Shaping a minibinder against a Streptomyces S1 motif protein

Target sequence: MTHAESWQKAKDRYPVGSTARGVVKARFNFGVFLELEEAPAVKGFVDVVSYNPGDPGSETPAPLPEVGETVEGTVVSLVDRDQQIRLQVGPPPWEGRPRTE

Starting binder sequence: HLKDVKVEIVKFDGSFYFALQADKVILVVQAPEEVSEKILGKIVDEFLKVVRGEISLNELISFVKKELGDDVEISGRINN

Predicted complex (target, then binder):
Amino acid sequence: MTHAESWQKAKDRYPVGSTARGVVKARFNFGVFLELEEAPAVKGFVDVVSYNPGDPGSETPAPLPEVGETVEGTVVSLVDRDQQIRLQVGPPPWEGRPRTE
Amino acid sequence: HLKDVKVEIVKFDGSFYFALQADKVILVVQAPEEVSEKILGKIVDEFLKVVRGEISLNELISFVKKELGDDVEISGRINN
């Protein structure tokens, strides 16, 4: 299967708004790269801005996951140039985190 | 002044990533080509304006797109 065919299949499986799950394969201070469960030939990416799994109302940023950890997030962008699927983990930082009343 | 800003620059899988952090402000940029020291300096100066409350995060993102073009991915965040 060619790179273009693998990329097209990945885009069909992981449209924007869908849930994706993967294992961290490389970790940097700016973000983590994932091997996605149903598209291991293309790379998932969660930048440090998009990694927001903390408790509602927490002001302390959660540390990025370690290599070997499983991450689940929402597909927010399909980047053709890099054949990369970008994920958001937790709510976007510009949305409020309501407390349970 | 880069000394007051934590800067990370990495080439990975055909793209360049740079991240700026200071205080509660984070900017991450993914670009197809290495960003020159001159342009990086301009971006750091503008980033520090967000840290000082002089411009918004959206204004910084627009500035970065102006400097680097449309072929970049940009994320920014101000933590609580």

The target is an S1 motif domain-containing protein from Streptomyces, or possibly one domain of it. The binder has 80 residues and meets the target mainly through its four strands. All structures and binding effects described here come from computation rather than experiment.

The site has an aromatic patch, formed by target Phe28, Phe30, Phe33 and Phe45, which binder Val10, Phe12, Tyr17 and Ala19 cover. It also has a polar cluster, target Arg81, Asp82, Gln84 and Arg86, where binder Ser15, Tyr17 and Gln30 make hydrogen bonds. The binder's fourth strand runs past target Val79, Asp47 and Val49. Each design mutates the current lead, meaning the best binder so far, and is compared with it. The starting binder is the first lead.

Design 1. Q30M is predicted to bind far worse. Binder Gln30, on the third strand, hydrogen bonds to target Asp82, Gln84 and Arg86, whereas methionine only grazes these residues and their neighbours. An amide can both donate and accept hydrogen bonds, so the likely cost is leaving a polar cluster facing a side chain that cannot satisfy it. The starting binder remains the lead.

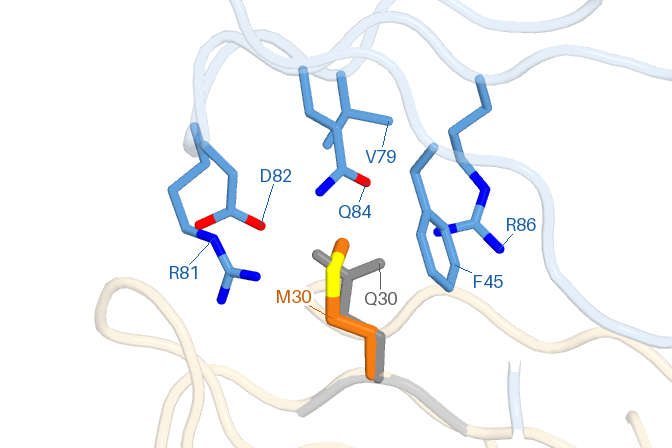
Q30M, with the old side chain in gray, the new one in orange, and target Phe45, Val79, Arg81, Asp82, Gln84 and Arg86 in blue. Each close-up shows one of several predicted models, with close polar atoms joined by dashes; only those that persist from model to model count as bonds in the text.

Design 2. F12Y and A19M together are predicted to bind better, and this design becomes the current lead. On the first strand, binder Tyr12 lies against target Ala26, Phe28 and Phe33, just as phenylalanine does. On the second, Met19 keeps alanine's contact with target Phe30 and also reaches Asn29. Binder Glu8 gains a hydrogen bond to target Asn29 and loses one to the backbone of Phe30. The longer methionine may cover the edge of the aromatic patch more fully, but this comparison cannot divide the credit between the mutations.

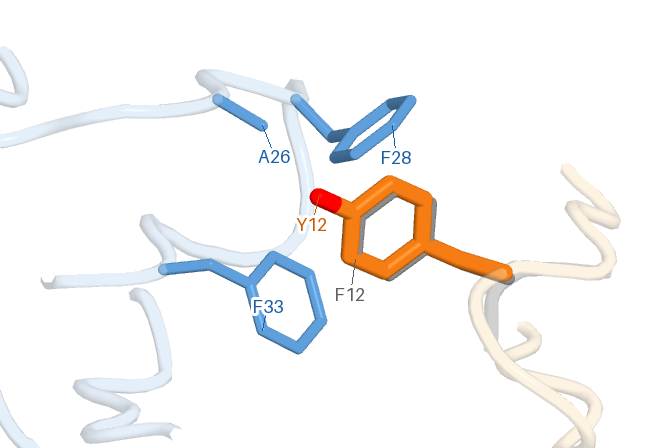
F12Y beside target Ala26, Phe28 and Phe33.

Design 3. With L57H and N80Y, the binder is predicted to bind worse, so neither is kept. Position 57, in the second helix, has no lasting contact with the target in either form. The terminal Asn80 brushes target Glu59 and Arg97, and tyrosine gives that up. Contact with target Val49 is gained by binder Ile26 and lost by Ser75. These small changes do not clearly explain the result. Histidine might disturb the binder's own hydrophobic packing, but its effect is not isolated.

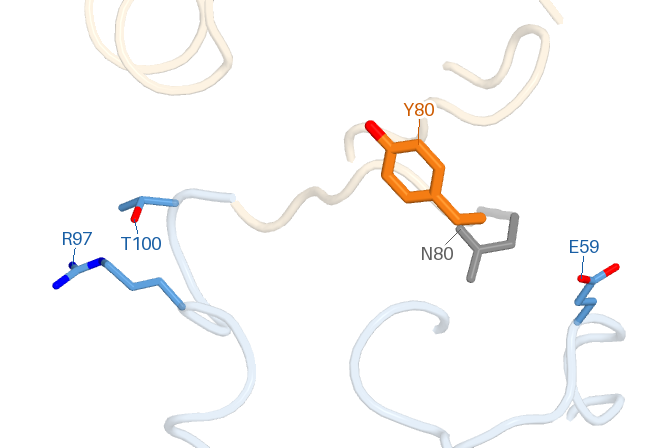
N80Y with target Glu59, Arg97 and Thr100.

Design 4. N79R is predicted to bind about as well as the current lead and is not adopted. In the binder's tail, asparagine and arginine both rest against target Pro61, and the added charge finds no steady partner. Elsewhere, binder Ile26 gains contact with target Val49, while binder Val28 loses contact with target Phe30.

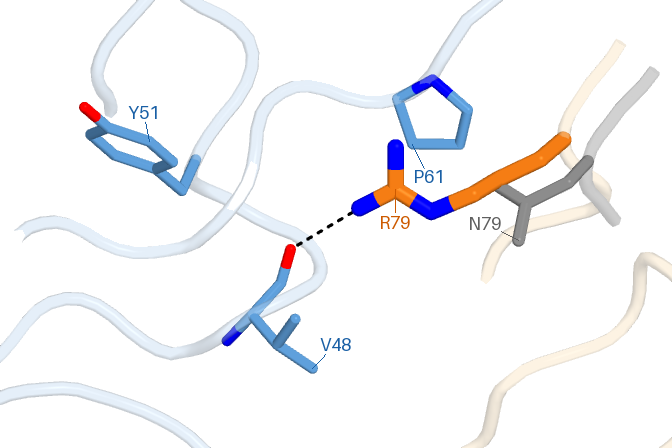
N79R near target Val48, Tyr51 and Pro61.

Design 5. D23K with I39T leaves predicted binding essentially unchanged, and the lead stands. Neither loop position 23 nor position 39 in the first helix engages the target, before or after, which probably explains why even a charge reversal is tolerated. Binder Glu73 picks up a contact with target Arg86 without evident benefit.

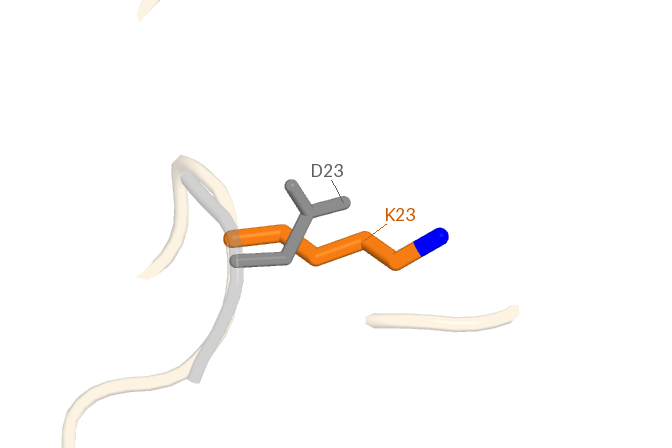
D23K, with no target residue close enough to be drawn.

Design 6. The pair Y12F and I78V is predicted to bind about the same, so the lead keeps Tyr12 and Ile78. Phenylalanine covers target Ala26, Phe28 and Phe33 as tyrosine does. On the fourth strand, valine loses isoleucine's faint contact with target Arg97 and Thr100. The tyrosine hydroxyl therefore looks dispensable. This points to Met19 as the source of the gain in design 2, although the accompanying I78V makes the argument indirect.

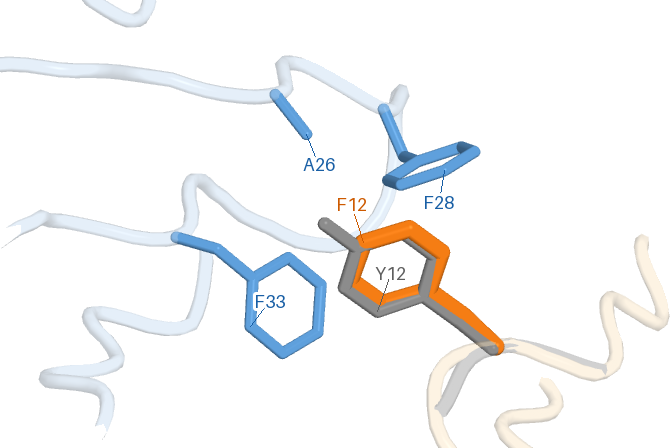
Y12F beside target Ala26, Phe28 and Phe33.

Design 7. Q30E is predicted to bind worse and is dropped. Glutamine's hydrogen bonds to target Asp82, Gln84 and Arg86 give way to salt bridges with target Arg81 and Arg86, and binder Glu73 also touches Arg86. However, the new carboxylate sits close to the negative target Asp82 and cannot donate a hydrogen bond. Repulsion and the missing donor plausibly outweigh the salt bridges. Together with Q30M, this suggests that a cluster of mixed charge prefers a neutral, polar partner.

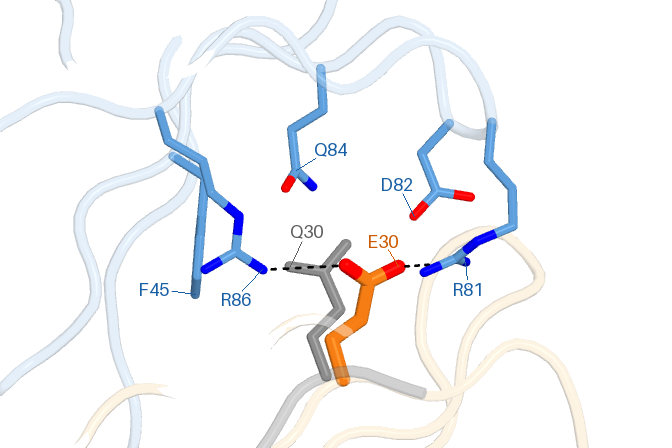
Q30E among target Phe45, Arg81, Asp82, Gln84 and Arg86.

Design 8. The S75L variant is predicted to bind far worse, and serine stays. Binder Ser75, on the fourth strand, hydrogen bonds to target Asp47 and sits against Val49. Leucine does neither and leans on target Phe45. Binder Pro32 and Glu73 also lose their respective contacts with target Arg81 and Val79, while binder Glu8 switches its hydrogen bonding to the backbone of target Asn29 and Phe30. Leucine probably costs both a useful hydroxyl and the close fit that a small residue allows.

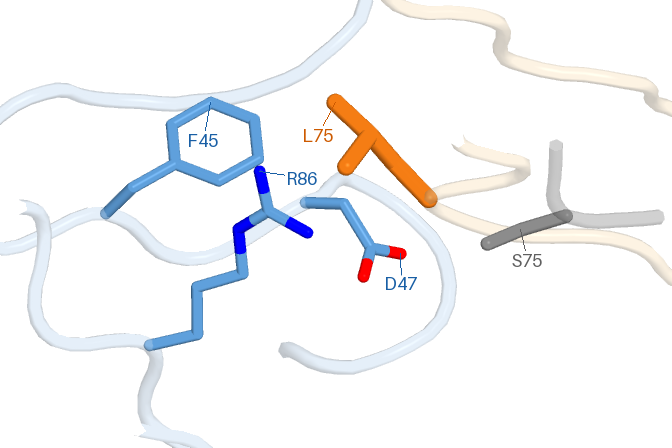
S75L with target Phe45, Asp47 and Arg86, the old binder laid onto the new pose.

Design 9. N80H makes no appreciable difference to predicted binding and is not kept. Histidine loses the terminal asparagine's glancing contacts with target Glu59 and Arg97, and binder Glu73 gains one with target Arg86. Tyrosine loses the same glancing contacts in design 3, so their loss is unlikely to explain that decline. Either L57H or something particular to tyrosine is more plausible.

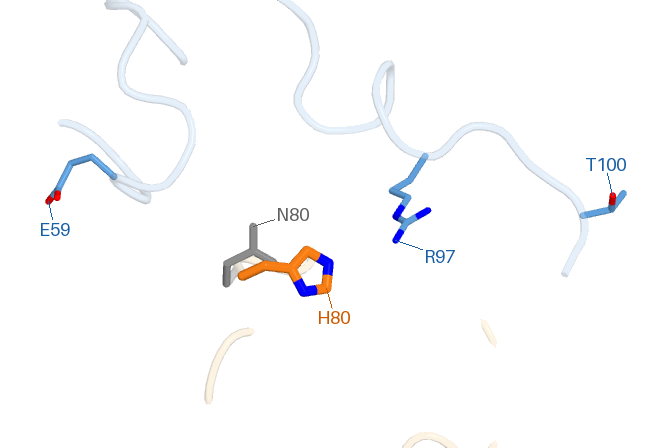
N80H with target Glu59, Arg97 and Thr100.

Design 10. Carrying Y12E and S15A, the binder is predicted to bind about as well as the current lead, which stays in place. Binder Glu12 still touches target Phe28 and Phe33, presumably through its methylene groups, but no longer Ala26. On the second strand, Ala15 lacks serine's hydrogen bond to target Asp82 and only skims that residue. Binder Glu73 again meets target Arg86. The contacts do not show why the losses cost so little, but neither the ring nor this hydrogen bond appears essential.

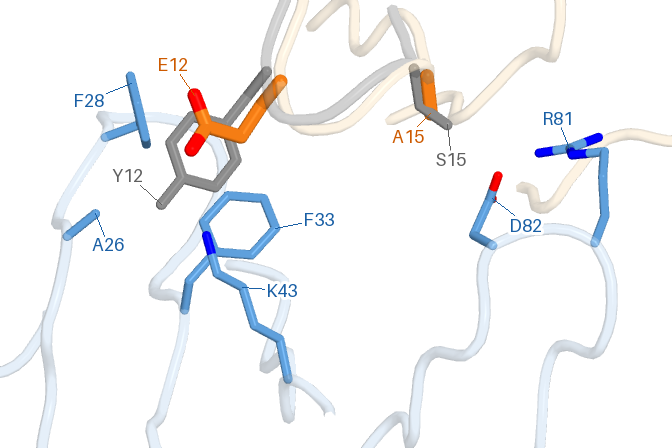
Y12E and S15A with target Ala26, Phe28, Phe33, Lys43, Arg81 and Asp82.

Design 11. Predicted binding holds level with A22T, and the lead is unchanged. This second-strand position makes no steady contact with the target as alanine or threonine. Threonine generally suits strands, but here it adds nothing to the interface.

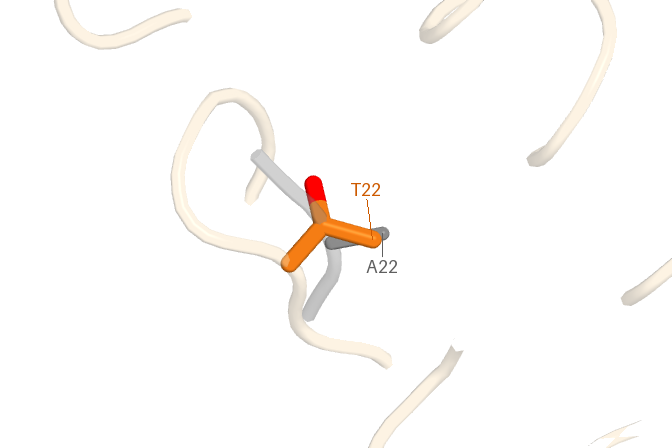
A22T, with no target residue near enough to show.

Design 12. E34D is predicted to bind much as the current lead does and is set aside. The mutation shortens a loop side chain while preserving its charge, and neither version engages the target.

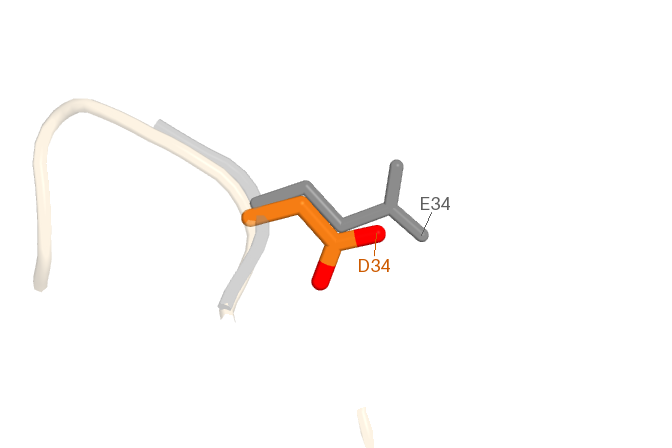
E34D, with no target residue within drawing range.

Design 13. M19Y combined with I61V has little effect on predicted binding, so neither is carried forward. Binder Tyr19 retains methionine's contacts with target Asn29 and Phe30 and adds Val48. Position 61, in the second helix, stays out of contact. A larger side chain that reaches Asn29 as well as Phe30 may be all that position 19 needs, with no clear reward for extending further.

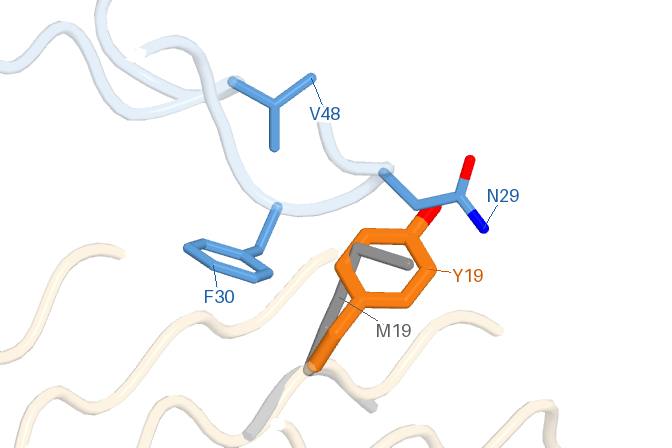
M19Y beside target Asn29, Phe30 and Val48.

Design 14. E73I is predicted to bind better and becomes the current lead, retaining Tyr12 and Met19. On the fourth strand, binder Glu73 lies against target Val79, while isoleucine contacts both Val79 and Arg86. Binder Glu8 also gains hydrogen bonds to the backbone of target Asn29 and Phe30. Glutamate itself reaches Arg86 in several earlier designs without improvement, so the nature of the contact probably matters. A branched hydrocarbon suits valine and the aliphatic stem of arginine, and it avoids the cost of partly burying a charge.

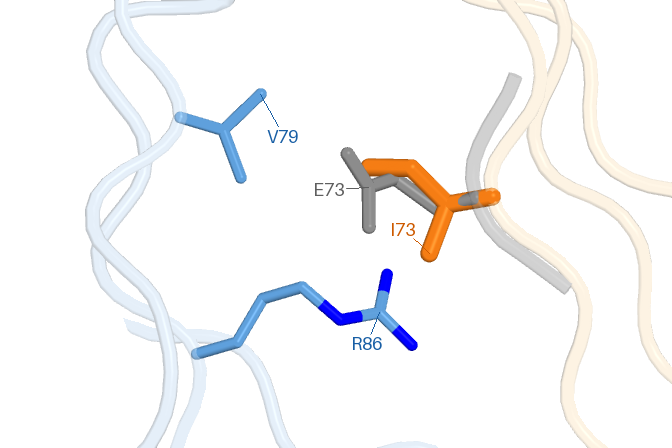
E73I with target Val79 and Arg86.

Design 15. S75L, now made in the new lead, is again predicted to bind far worse and is discarded. Leucine exchanges serine's hydrogen bond to target Asp47 and contact with Val49 for contacts with target Phe45 and Arg86, and the binder shifts on the target. Binder Tyr17 leaves target Phe45, binder Gln30 loses its hydrogen bond to target Gln84, and binder Ile73 moves from target Val79 to Arg81. New contacts from binder Ile26 and Ile78 to target Val49 do not compensate. A large penalty in both backgrounds suggests that leucine fits this position poorly.

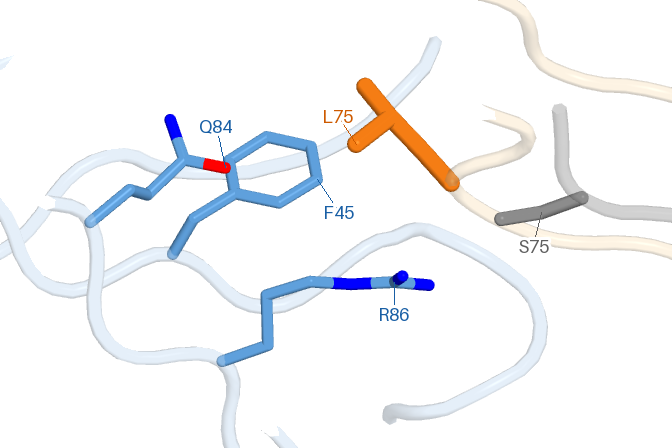
S75L with target Phe45, Gln84 and Arg86, the old binder superimposed on the new pose.

Design 16. E59D plus N79R is predicted to bind about the same, leaving the lead as it is. Binder position 59, in the second helix, makes no steady target contact with either acid. Arg79 rests on target Pro61 as asparagine does, in agreement with design 4.

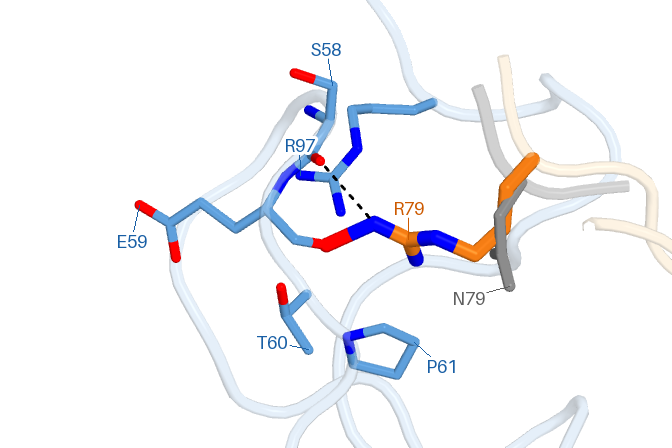
N79R near target Ser58, Glu59, Thr60, Pro61 and Arg97.

Design 17. On its own, I61V leaves predicted binding about where it is and is not adopted. Neither residue at this helix position engages the target. The result also makes it less likely that I61V conceals a benefit of M19Y in design 13.

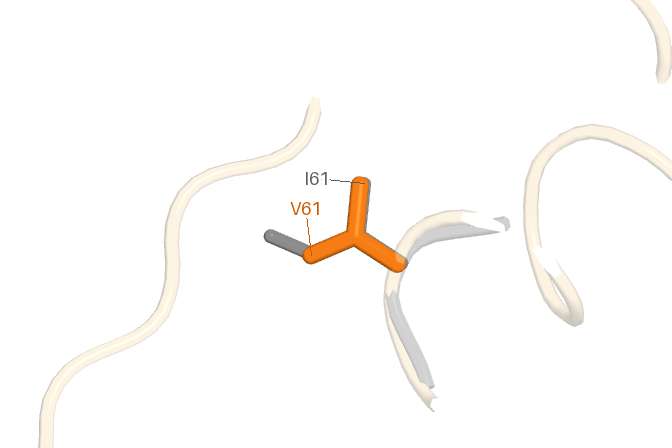
I61V, with no target residue close enough to appear.

Design 18. With D13H and R77M, predicted binding is comparable to that of the current lead, which is retained. In a binder loop, the salt bridge from Asp13 to target Lys43 becomes a simple packing contact. On the fourth strand, Met77 keeps arginine's contact with target Val49 but loses Pro93. Binder Ile26 and Asn79 gain contacts with target Pro61 and Thr60, respectively. The lost interactions may be worth little, or the gains may offset them.

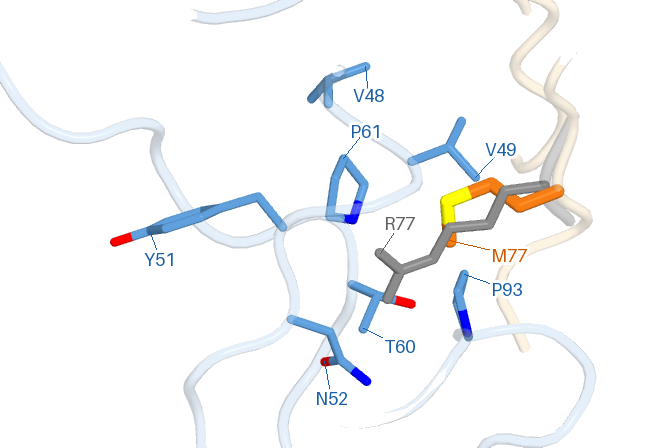
R77M with target Val48, Val49, Tyr51, Asn52, Thr60, Pro61 and Pro93.

Design 19. E59D alone is predicted to bind about as well as the current lead and is not kept. As in design 16, shortening this helix side chain neither makes nor breaks a steady contact with the target.

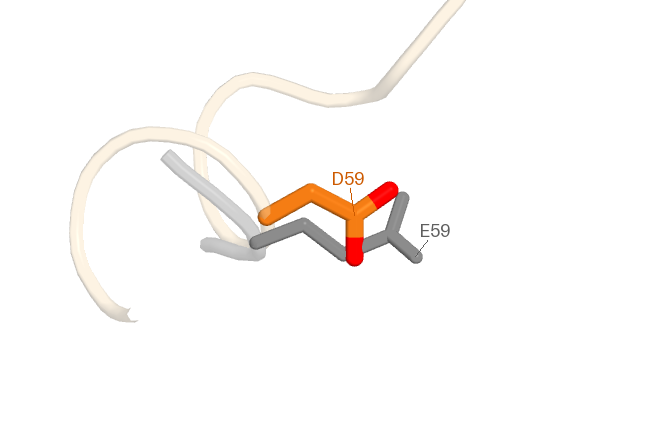
E59D, with no target residue near enough to be drawn.

The best binder overall is design 14, which carries F12Y, A19M and E73I. It is predicted to bind far better than the starting binder, and its interface is modelled with confidence.

Final binder sequence: HLKDVKVEIVKYDGSFYFMLQADKVILVVQAPEEVSEKILGKIVDEFLKVVRGEISLNELISFVKKELGDDVIISGRINN

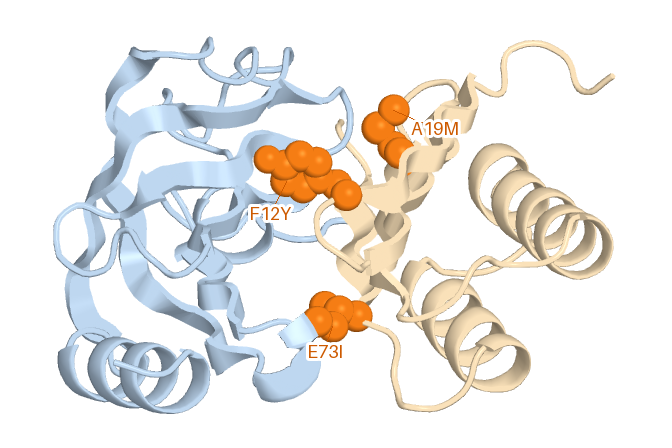
The whole final complex, with the target in pale blue, the binder in pale orange and the side chains that differ from the start as orange spheres.

The predictions favor a binder that matches polar and nonpolar parts of this target separately. The clearest preferences are a neutral amide at binder position 30, hydrogen bonding to target Asp82, Gln84 and Arg86, and a small hydroxyl side chain at position 75, facing target Asp47. At binder position 73, they favor hydrophobic isoleucine over glutamate against target Val79 and Arg86.

Over the target's aromatic patch, the favored design keeps binder Val10, Tyr17 and Val28, with Glu8 bonding to the adjacent target backbone, although none of these is tested by mutation. Binder position 19 appears to suit a large side chain such as methionine or tyrosine, while position 12 is more tolerant. The predictions argue against methionine or glutamate at position 30, leucine at position 75, and the combination of L57H with N80Y. The other changes tried in the binder's helices, loops and tail bring no predicted gain.